Engineer: One isoleucine, on a strand of a bacterial DNA polymerase beta domain protein region, is hugged by a run of framework residues from our nanobody.

The target's sequence is: MKTPLALPIKIPIVKLKDFCQRNEIDKLSLFGSVLREDFTPESDVDLLVEFAKGKTPGLAIVDLQDELSQMLGREVDLRTPAELSHFFRERVLSEAVIIYAKN

The starting nanobody is: QVQLQESGGGLVQAGGSLRLSCATSTHTFSDYAVAWFRQAPGKEREFVAVLSRSGGSTDYANSVKNRFTISRDNAKNTVYLQMNSLKPEDTAVYYCAAGGSDDDDDLMIGGLNWGQGTQVTVSS

A model of the two together, with the target as the first chain:
């Protein structure tokens, strides 16, 4: 088995694209420690999700978080921009890496 | 440590074409899935294209589909991004990233694999 390059997580791009399309997601991004040197094998993966207008699922977002956790094989912390504090939002958006965008 | 070097950027008129290259002297690209990302000033870095480890499949961001083509030349250990029908909106620094797993379509993202990138500027 060949050792992967020094990347901290696997992203199943095709499955993730299908997931986003099924759930009316406009944009899905990585943020947080997964993009920095302080990420560990025990770290959660922070995902930022933006839904299509009027399609934010309310409490069902927990089900989406669970499905993403199963897909990535580790705990996912799924957040919307509204859930970020005012002081963190600008920094998160400037550092995020978009892995899916509808447009 | 992995060191990826992007090259081939430049200034081009809208409608034009460029080919970007991604190379490494530390690894054999045929063992890895390889992707391109880009970042325009003031915007998030975003996925552009991915080539599977086997080279048998590709996927693209919706914004570049049918205009960009990712490919690999194993003899030169180099991955390319052919960019056609360029638009001012394609102006960005382009980065390559590589990661391996047993799953052909998986991309490994994060960490220190980002290189310096190569600037593409598309004028109107």
């Amino acid at each position: 088995m060949k050792t992967p390059l020094a990347l901290p997580i696997k992203i199943p791009i095709v499955k993730l694209k299908d997931f986003c399309q099924r759930n009316e997601i406009d944009k899905l991004s990585l943020f947080g420690s997964v993009l920095r040197e302080d990420f560990t094998p025990e770290s959660d993966v922070d995902l930022l999700v933006e839904f299509a207008k009027g399609k934010t699922p309310g409490l069902a977002i927990v089900d989406l978080q669970d499905e993403l956790s199963q897909m990535l094989g580790r705990e996912v912390d799924l957040r919307t921009p509204a859930e970020l504090s005012h002081f963190f939002r600008e920094r998160v958006l400037s550092e995020a890496v978009i892995i899916y965008a509808k447009n | 440590q992995v060191q990826l070097q992007e090259s081939g950027g430049g200034l081009v008129q809208a409608g034009g074409s460029l080919r970007l290259s991604c190379a490494t002297s530390t690894h054999t690209f045929s063992d890895y899935a390889v992707a391109w990302f880009r970042q325009a000033p003031g915007k998030e870095r975003e996925f552009v294209a991915v080539l599977s480890r086997s080279g048998g499949s590709t996927d693209y961001a919706n914004s570049v589909k049918n205009r960009f083509t990712i490919s690999r030349d194993n003899a030169k250990n180099t991955v390319y991004l052919q960019m056609n029908s360029l638009k001012p909106e394609d102006t960005a620094v382009y980065y390559c990233a590589a990661g391996g797993s047993d799953d052909d379509d998986d991309l490994m993202i994060g960490g220190l694999n980002w290189g310096q990138g190569t600037q593409v500027t598309v004028s109107s």

Numbering runs sequentially along each chain, without an antibody scheme. How do they meet?

Analyst: The complexes are models, and every binding outcome is a prediction drawn from them. That isoleucine is the target's I98, which lies against the binder's E44 and E46 and forms backbone hydrogen bonds with R45 and F47. In CDR2, the binder's D59 makes a salt bridge to target K17, while CDR3 residues L107, M108 and I109 rest on target I13, K10 and I11, respectively.

Engineer: What happens with the CDR3 replacements G100D, D105N, D106Y and M108D?

Analyst: This mutant scores far below the starting design and has no reliable pose. The binder's M108 lies against target K10 beforehand, and D106 grazes P12. Losing methionine's greasy chain could matter, but the replacements cannot be separated.

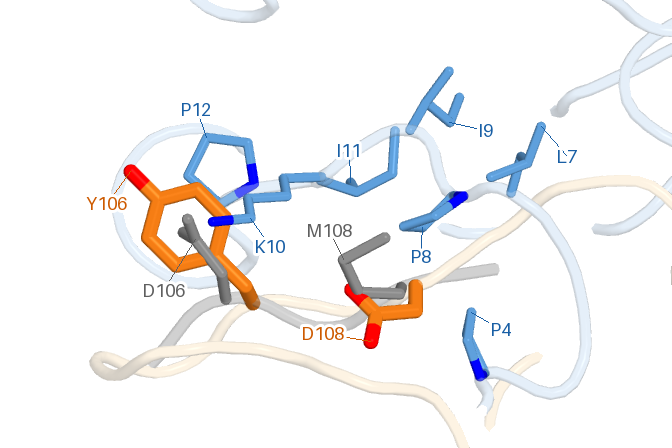
D106Y and M108D near target K10, I11 and P12, with old side chains gray, new ones orange and target residues blue. In every panel, a dashed line is a polar contact in that particular model; the text goes by what most predictions agree on, which may be fewer bonds.

Engineer: And H27N in CDR1, with G100F, D102F and I109N in CDR3?

Analyst: It is expected to be a much weaker binder than the start, with no dependable placement. Of these positions only I109 has a steady contact, with target I11, and polar asparagine may suit that hydrophobic neighbor poorly.

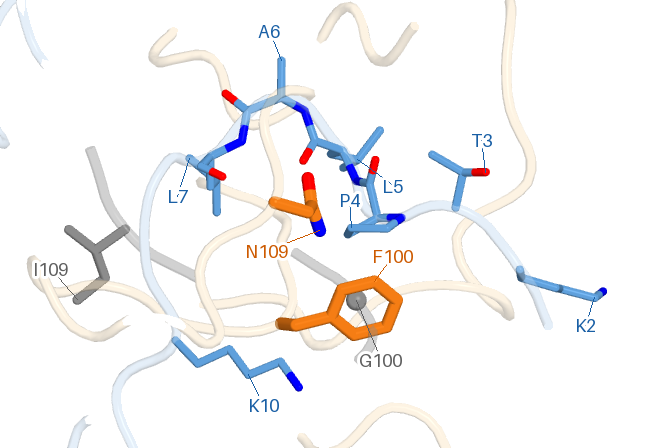
G100F and I109N laid onto the earlier pose, near target L7 and K10.

Engineer: What about D102S alone?

Analyst: That is predicted to weaken binding greatly, leaving the pose uncertain. The binder's D102 has no lasting contact with the target, so contacts don't explain it.

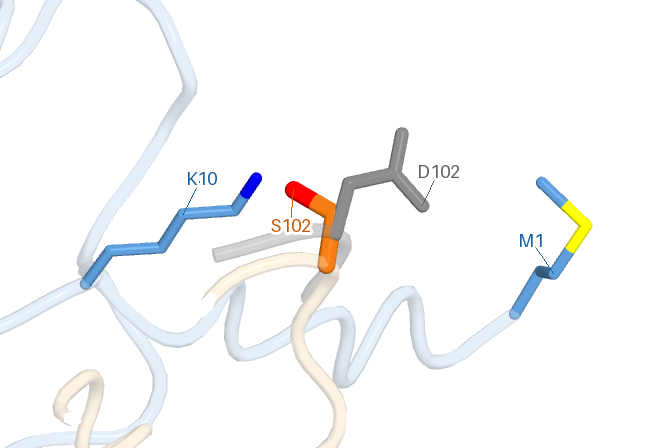
D102S near target M1 and K10.

Engineer: How do G100R, D105N, M108N and L112M fare in CDR3?

Analyst: The mutant scores above the start and becomes the best design so far. M112 forms a backbone hydrogen bond with target L7, where leucine only brushed A6. N108 lies on target P12 instead of K10, R100 skims K10, and N105 stays clear. The binder's I109 and G111 also bond to the backbone of target I11 and L7. The loop seems to align better along this stretch, though no single replacement can take credit.

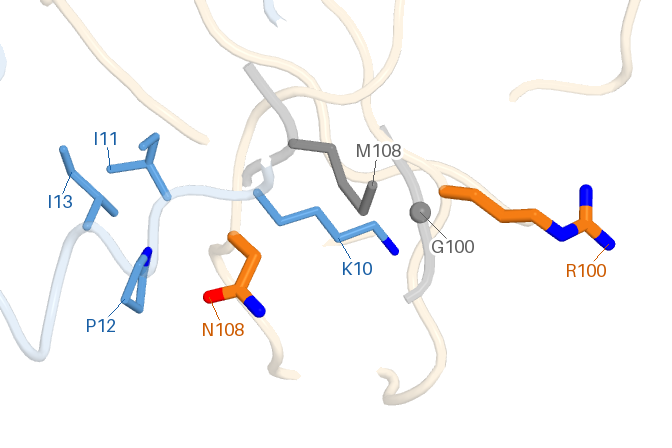
M108N and G100R near target K10 and P12, with the old binder laid onto the new pose.

Engineer: On that design, what about R53M in CDR2, with I109F, G111N and M112L?

Analyst: Together they are predicted to destabilize the complex. Position 53 stays off the target, and the others keep their backbone bonds. F109 reaches target I13 as well as I11, and L112 presses on L7, so the added contacts leave the decline unexplained.

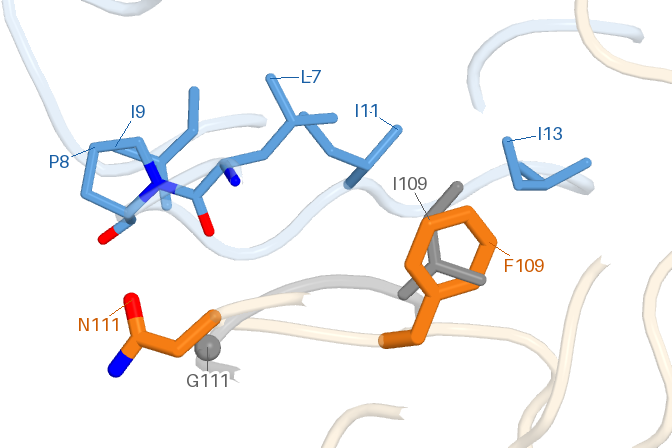
I109F and G111N near target L7, I11 and I13.

Engineer: What of V50Y in CDR2, with R100N, L107I and N108L?

Analyst: It scores far below the best design so far, and no pose is trustworthy. Beforehand, the binder's L107 rests on target V14, N108 on P12, and V50 and R100 just reach I13 and K10. Tyrosine might crowd I13, but any of the replacements could contribute.

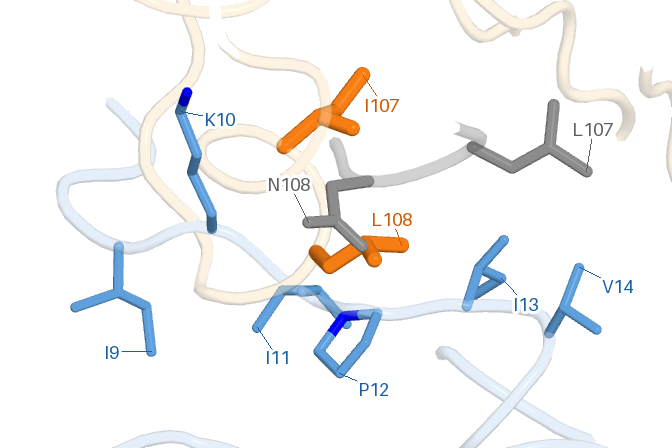
N108L and L107I laid onto the earlier pose, near target P12, I13 and V14.

Engineer: And M112W by itself?

Analyst: A much weaker binder is expected. Methionine's backbone bond to target L7 disappears, and tryptophan only grazes T3 and P8. Its bulky rings probably keep the backbones from lining up.

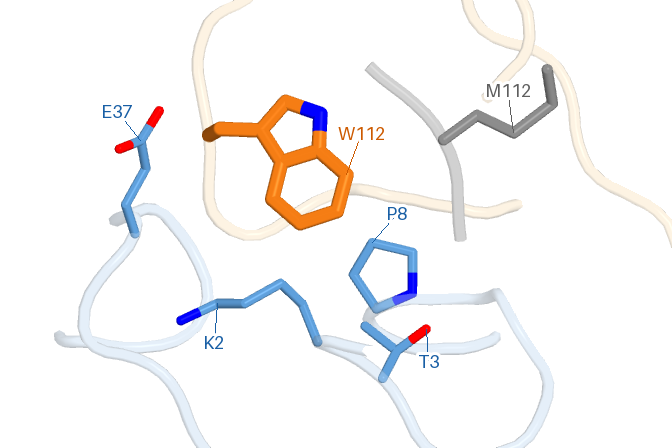
M112W near target T3 and P8, with the old binder laid onto the new pose.

Engineer: Suppose we combine D59F with R100K, G111I and N113W in CDR3.

Analyst: That is predicted to destabilize the complex severely, with no clear pose. Phenylalanine cannot reproduce D59's salt bridge to target K17, and branched isoleucine may hinder G111's backbone bond to L7. R100 and N113 have only glancing contacts to lose.

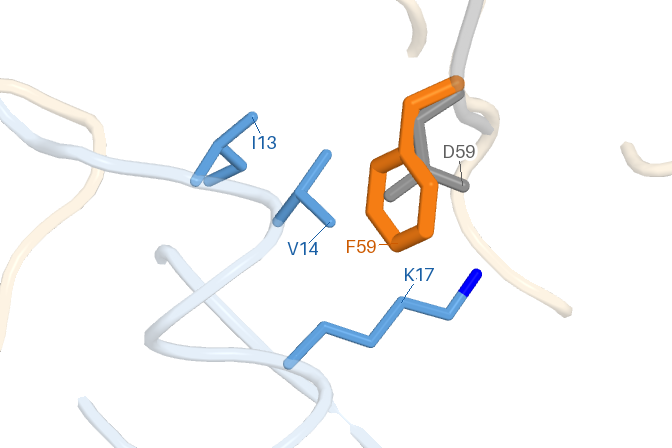
D59F laid onto the earlier pose, near target V14 and K17.

Engineer: What does D59G do alone?

Analyst: It scores far below the best design so far. The binder's aspartate lies against target V14 and K17 and pairs with the lysine's charge. Glycine holds neither, and the nanobody sits differently, suggesting that this side chain helps fix its position.

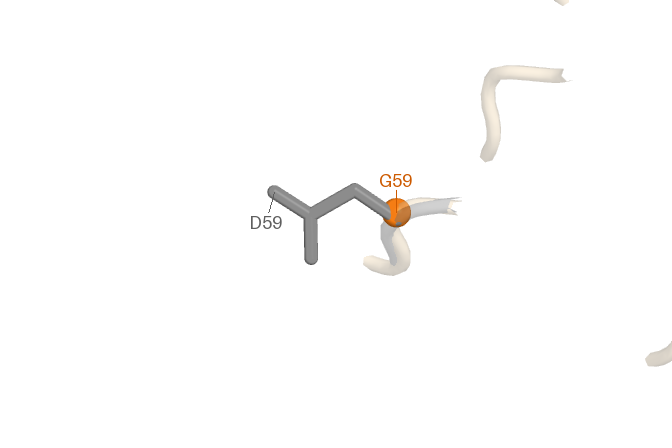
D59G with the old binder laid onto the new pose and no target residue close enough to draw.

Engineer: And L107I on its own?

Analyst: It is predicted to strengthen binding, and this mutant becomes the best design so far. I107 keeps leucine's contact with target V14 and adds a backbone hydrogen bond to I13. Isoleucine branches near the backbone and favors an extended chain, which may help. The binder's D106 gains a salt bridge to target K15, and M112 and W114 settle against L7 and A6, although D59 leaves V14 and N62 loses a bond to A101. The earlier mutant containing L107I presumably suffers from its other replacements.

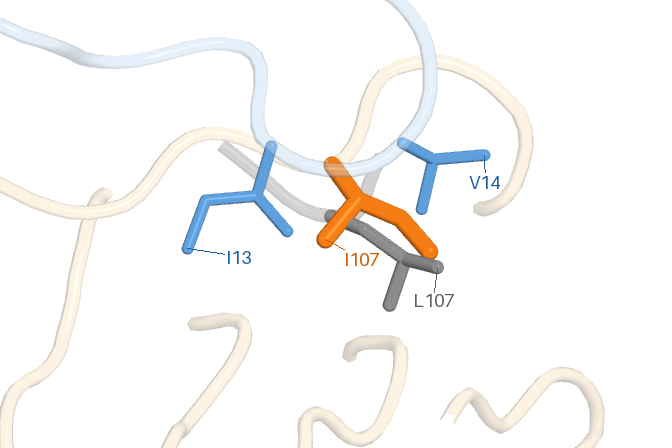
L107I beside target I13 and V14.

Engineer: From there, what does D106N do?

Analyst: It is expected to be a much weaker binder. Asparagine still touches target K15, but lacks the charge for a salt bridge. The binder's M112 also loses its packing on target L7, and W114 its backbone bond to L5. Since the side chains are similar in size, charge is the likely difference.

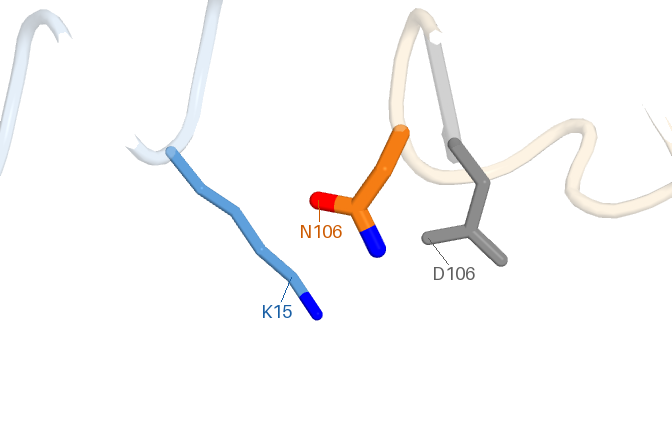
D106N beside target K15.

Engineer: How about D59L, D106W, I109G and G111A?

Analyst: The mutant scores far below the best design so far and finds no convincing pose. It removes the acids that pair with target K17 and K15, plus the side chain resting on I13. Alanine also adds bulk where the binder bonds to L7. Their separate costs are unknown.

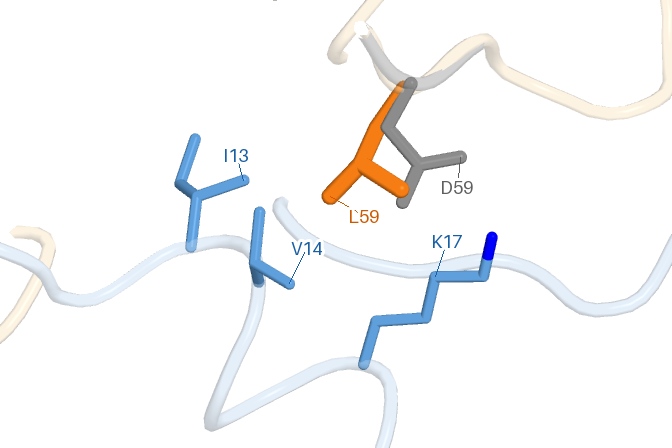
D59L laid onto the earlier pose, near target V14 and K17.

Engineer: And I107V, G110A, G111P and N113D, all in CDR3?

Analyst: These are predicted to weaken binding sharply. The pose shifts: V107 bonds to target I11 instead of I13, I109 loses its hold on both, and D106's bridge to K15 breaks. A110 loses contact, D113 grazes target P4, and P111 meets L35 in place of L7. Proline lacks a backbone NH and restricts the chain, which may help push the loop out of register.

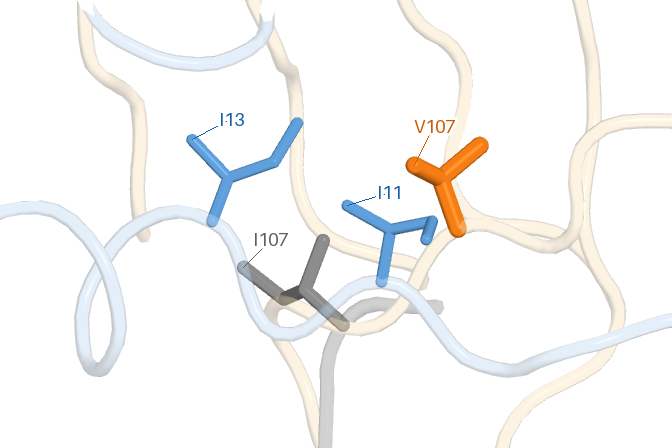
I107V near target I11 and I13, with the old binder laid onto the new pose.

Engineer: What about R100P, D106N, I109L and M112L?

Analyst: The complex is predicted to be strongly destabilized. Both leucines preserve the existing contacts, while P100 loses a light touch on target K10. The binder's D102 gains a salt bridge to K10, but the one to K15 is gone. D106N is a plausible cause, given its result alone.

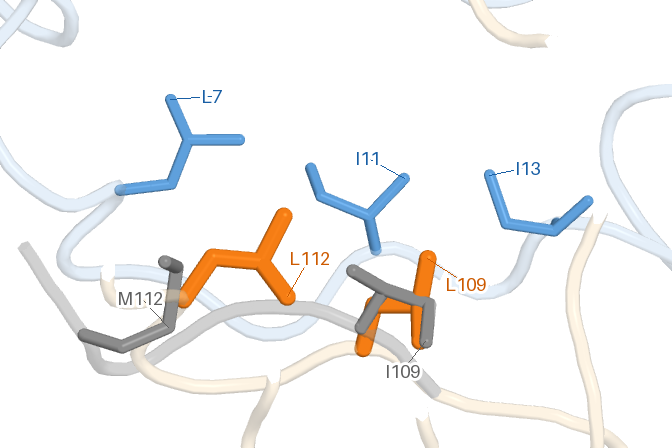
I109L and M112L near target L7, I11 and I13.

Engineer: How do D59V, R100F, I109R and G111N fare?

Analyst: They score far below the best design so far, with the placement unresolved. Valine cannot pair with target K17's charge, and arginine brings a charge where the binder's I109 meets hydrophobic I13. Either could hurt, though neither is isolated.

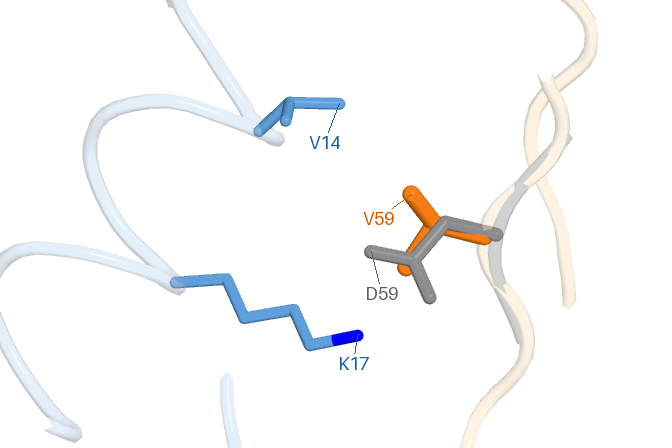
D59V laid onto the earlier pose, near target V14 and K17.

Engineer: And V50I, D59E, I107H and G110F?

Analyst: This is expected to be a far weaker binder, without a credible pose. Glutamate keeps the charge facing target K17 but lengthens the side chain, and histidine is more polar than the isoleucine on V14. Phenylalanine may not fit where the binder's G110 skims target L7, I9 and K10. The cause remains open.

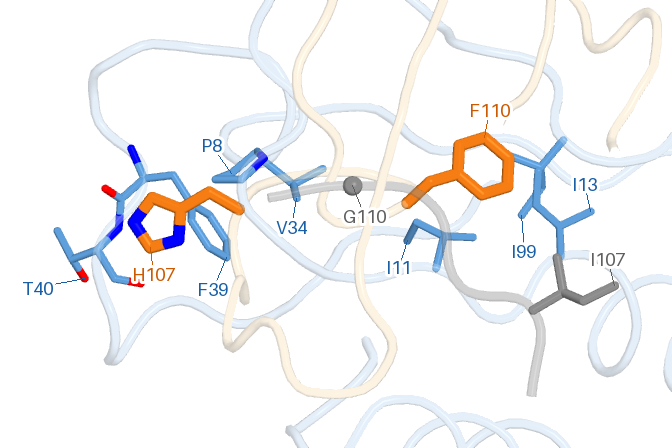
G110F and I107H laid onto the earlier pose, near target P8, I11 and I13.

Engineer: What does D106F do by itself?

Analyst: It is predicted to weaken binding greatly, and no pose is reliable. Like asparagine, phenylalanine cannot form the salt bridge to target K15, which supports a need for negative charge here.

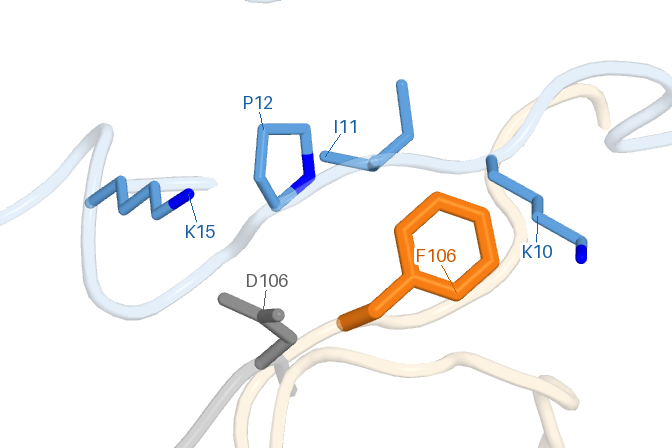
D106F laid onto the earlier pose, near target P12 and K15.

Engineer: And I109F alone?

Analyst: It scores below the best design so far. The ring keeps the backbone bond to target I11 and spreads beyond I13 onto L7, I11 and I99. Despite new contacts elsewhere, the binder loses D106's bridge to K15, I107's bond to I13 and M112's packing on L7. The larger side chain seems to unsettle its neighbors.

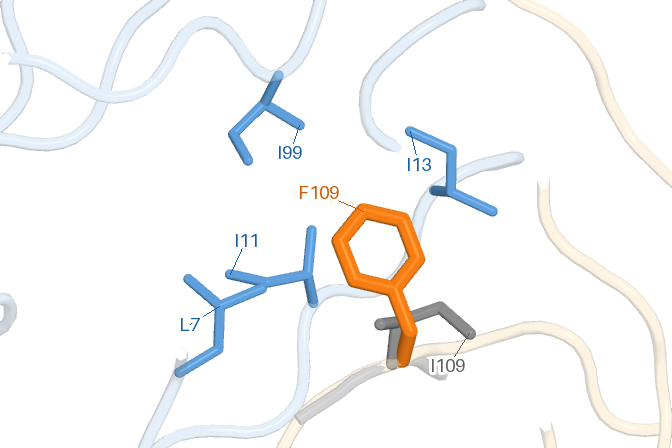
I109F among target L7, I11, I13 and I99.

Engineer: What about M112L alone?

Analyst: That is predicted to destabilize the complex. Methionine lies against target L7 and bonds to its backbone, whereas leucine only brushes A6 and L7. Methionine's unbranched chain may fit more easily, but leucine keeps those contacts in other mutants, so the explanation is tentative.

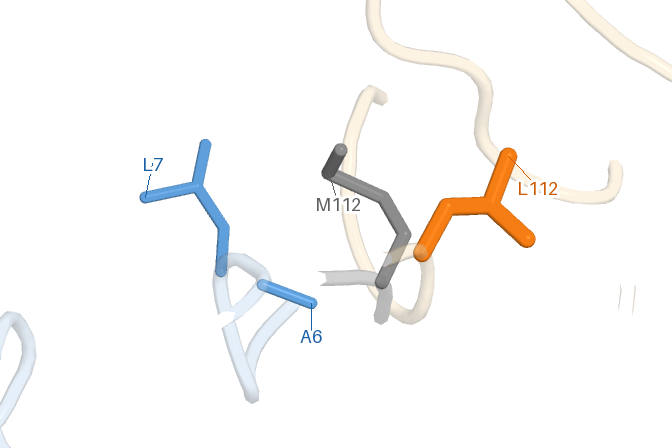
M112L near target A6 and L7.

Engineer: Which design comes out best overall?

Analyst: The one carrying G100R, D105N, L107I, M108N and L112M. It is expected to be a much stronger binder than the start, and its interface is modeled with confidence.

Its sequence is: QVQLQESGGGLVQAGGSLRLSCATSTHTFSDYAVAWFRQAPGKEREFVAVLSRSGGSTDYANSVKNRFTISRDNAKNTVYLQMNSLKPEDTAVYYCAAGRSDDDNDINIGGMNWGQGTQVTVSS

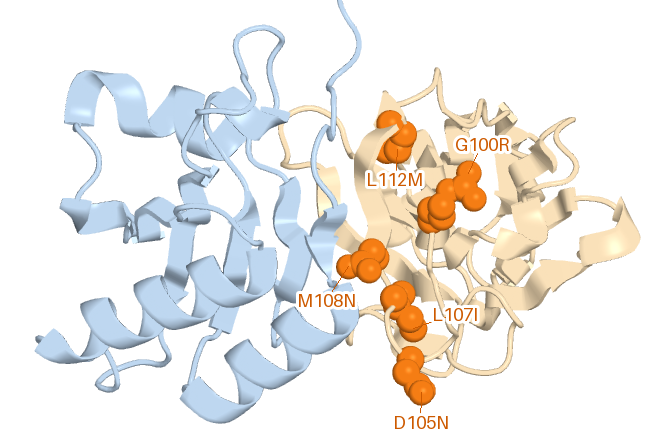
The whole final complex, with the target pale blue, the binder pale orange and side chains that differ from the start as orange spheres.

Engineer: So what does this target want from a binder?

Analyst: The predictions favor an extended CDR3, with I107, I109, G111 and M112, followed by framework W114, bonding to the target's backbone at I13, I11, L7 and L5. They prefer isoleucine at binder positions 107 and 109, methionine at 112, and aspartates at 59 and 106 facing target K17 and K15. The binder's F37 and E44 through F47 cover the target strand around I98, though no mutant tests them. Keeping glycines at 110 and 111 looks prudent, on evidence from combined replacements only. The predictions disfavor removing either aspartate's charge, or placing bulky rings at 109 or 112, even when a ring touches more of the target.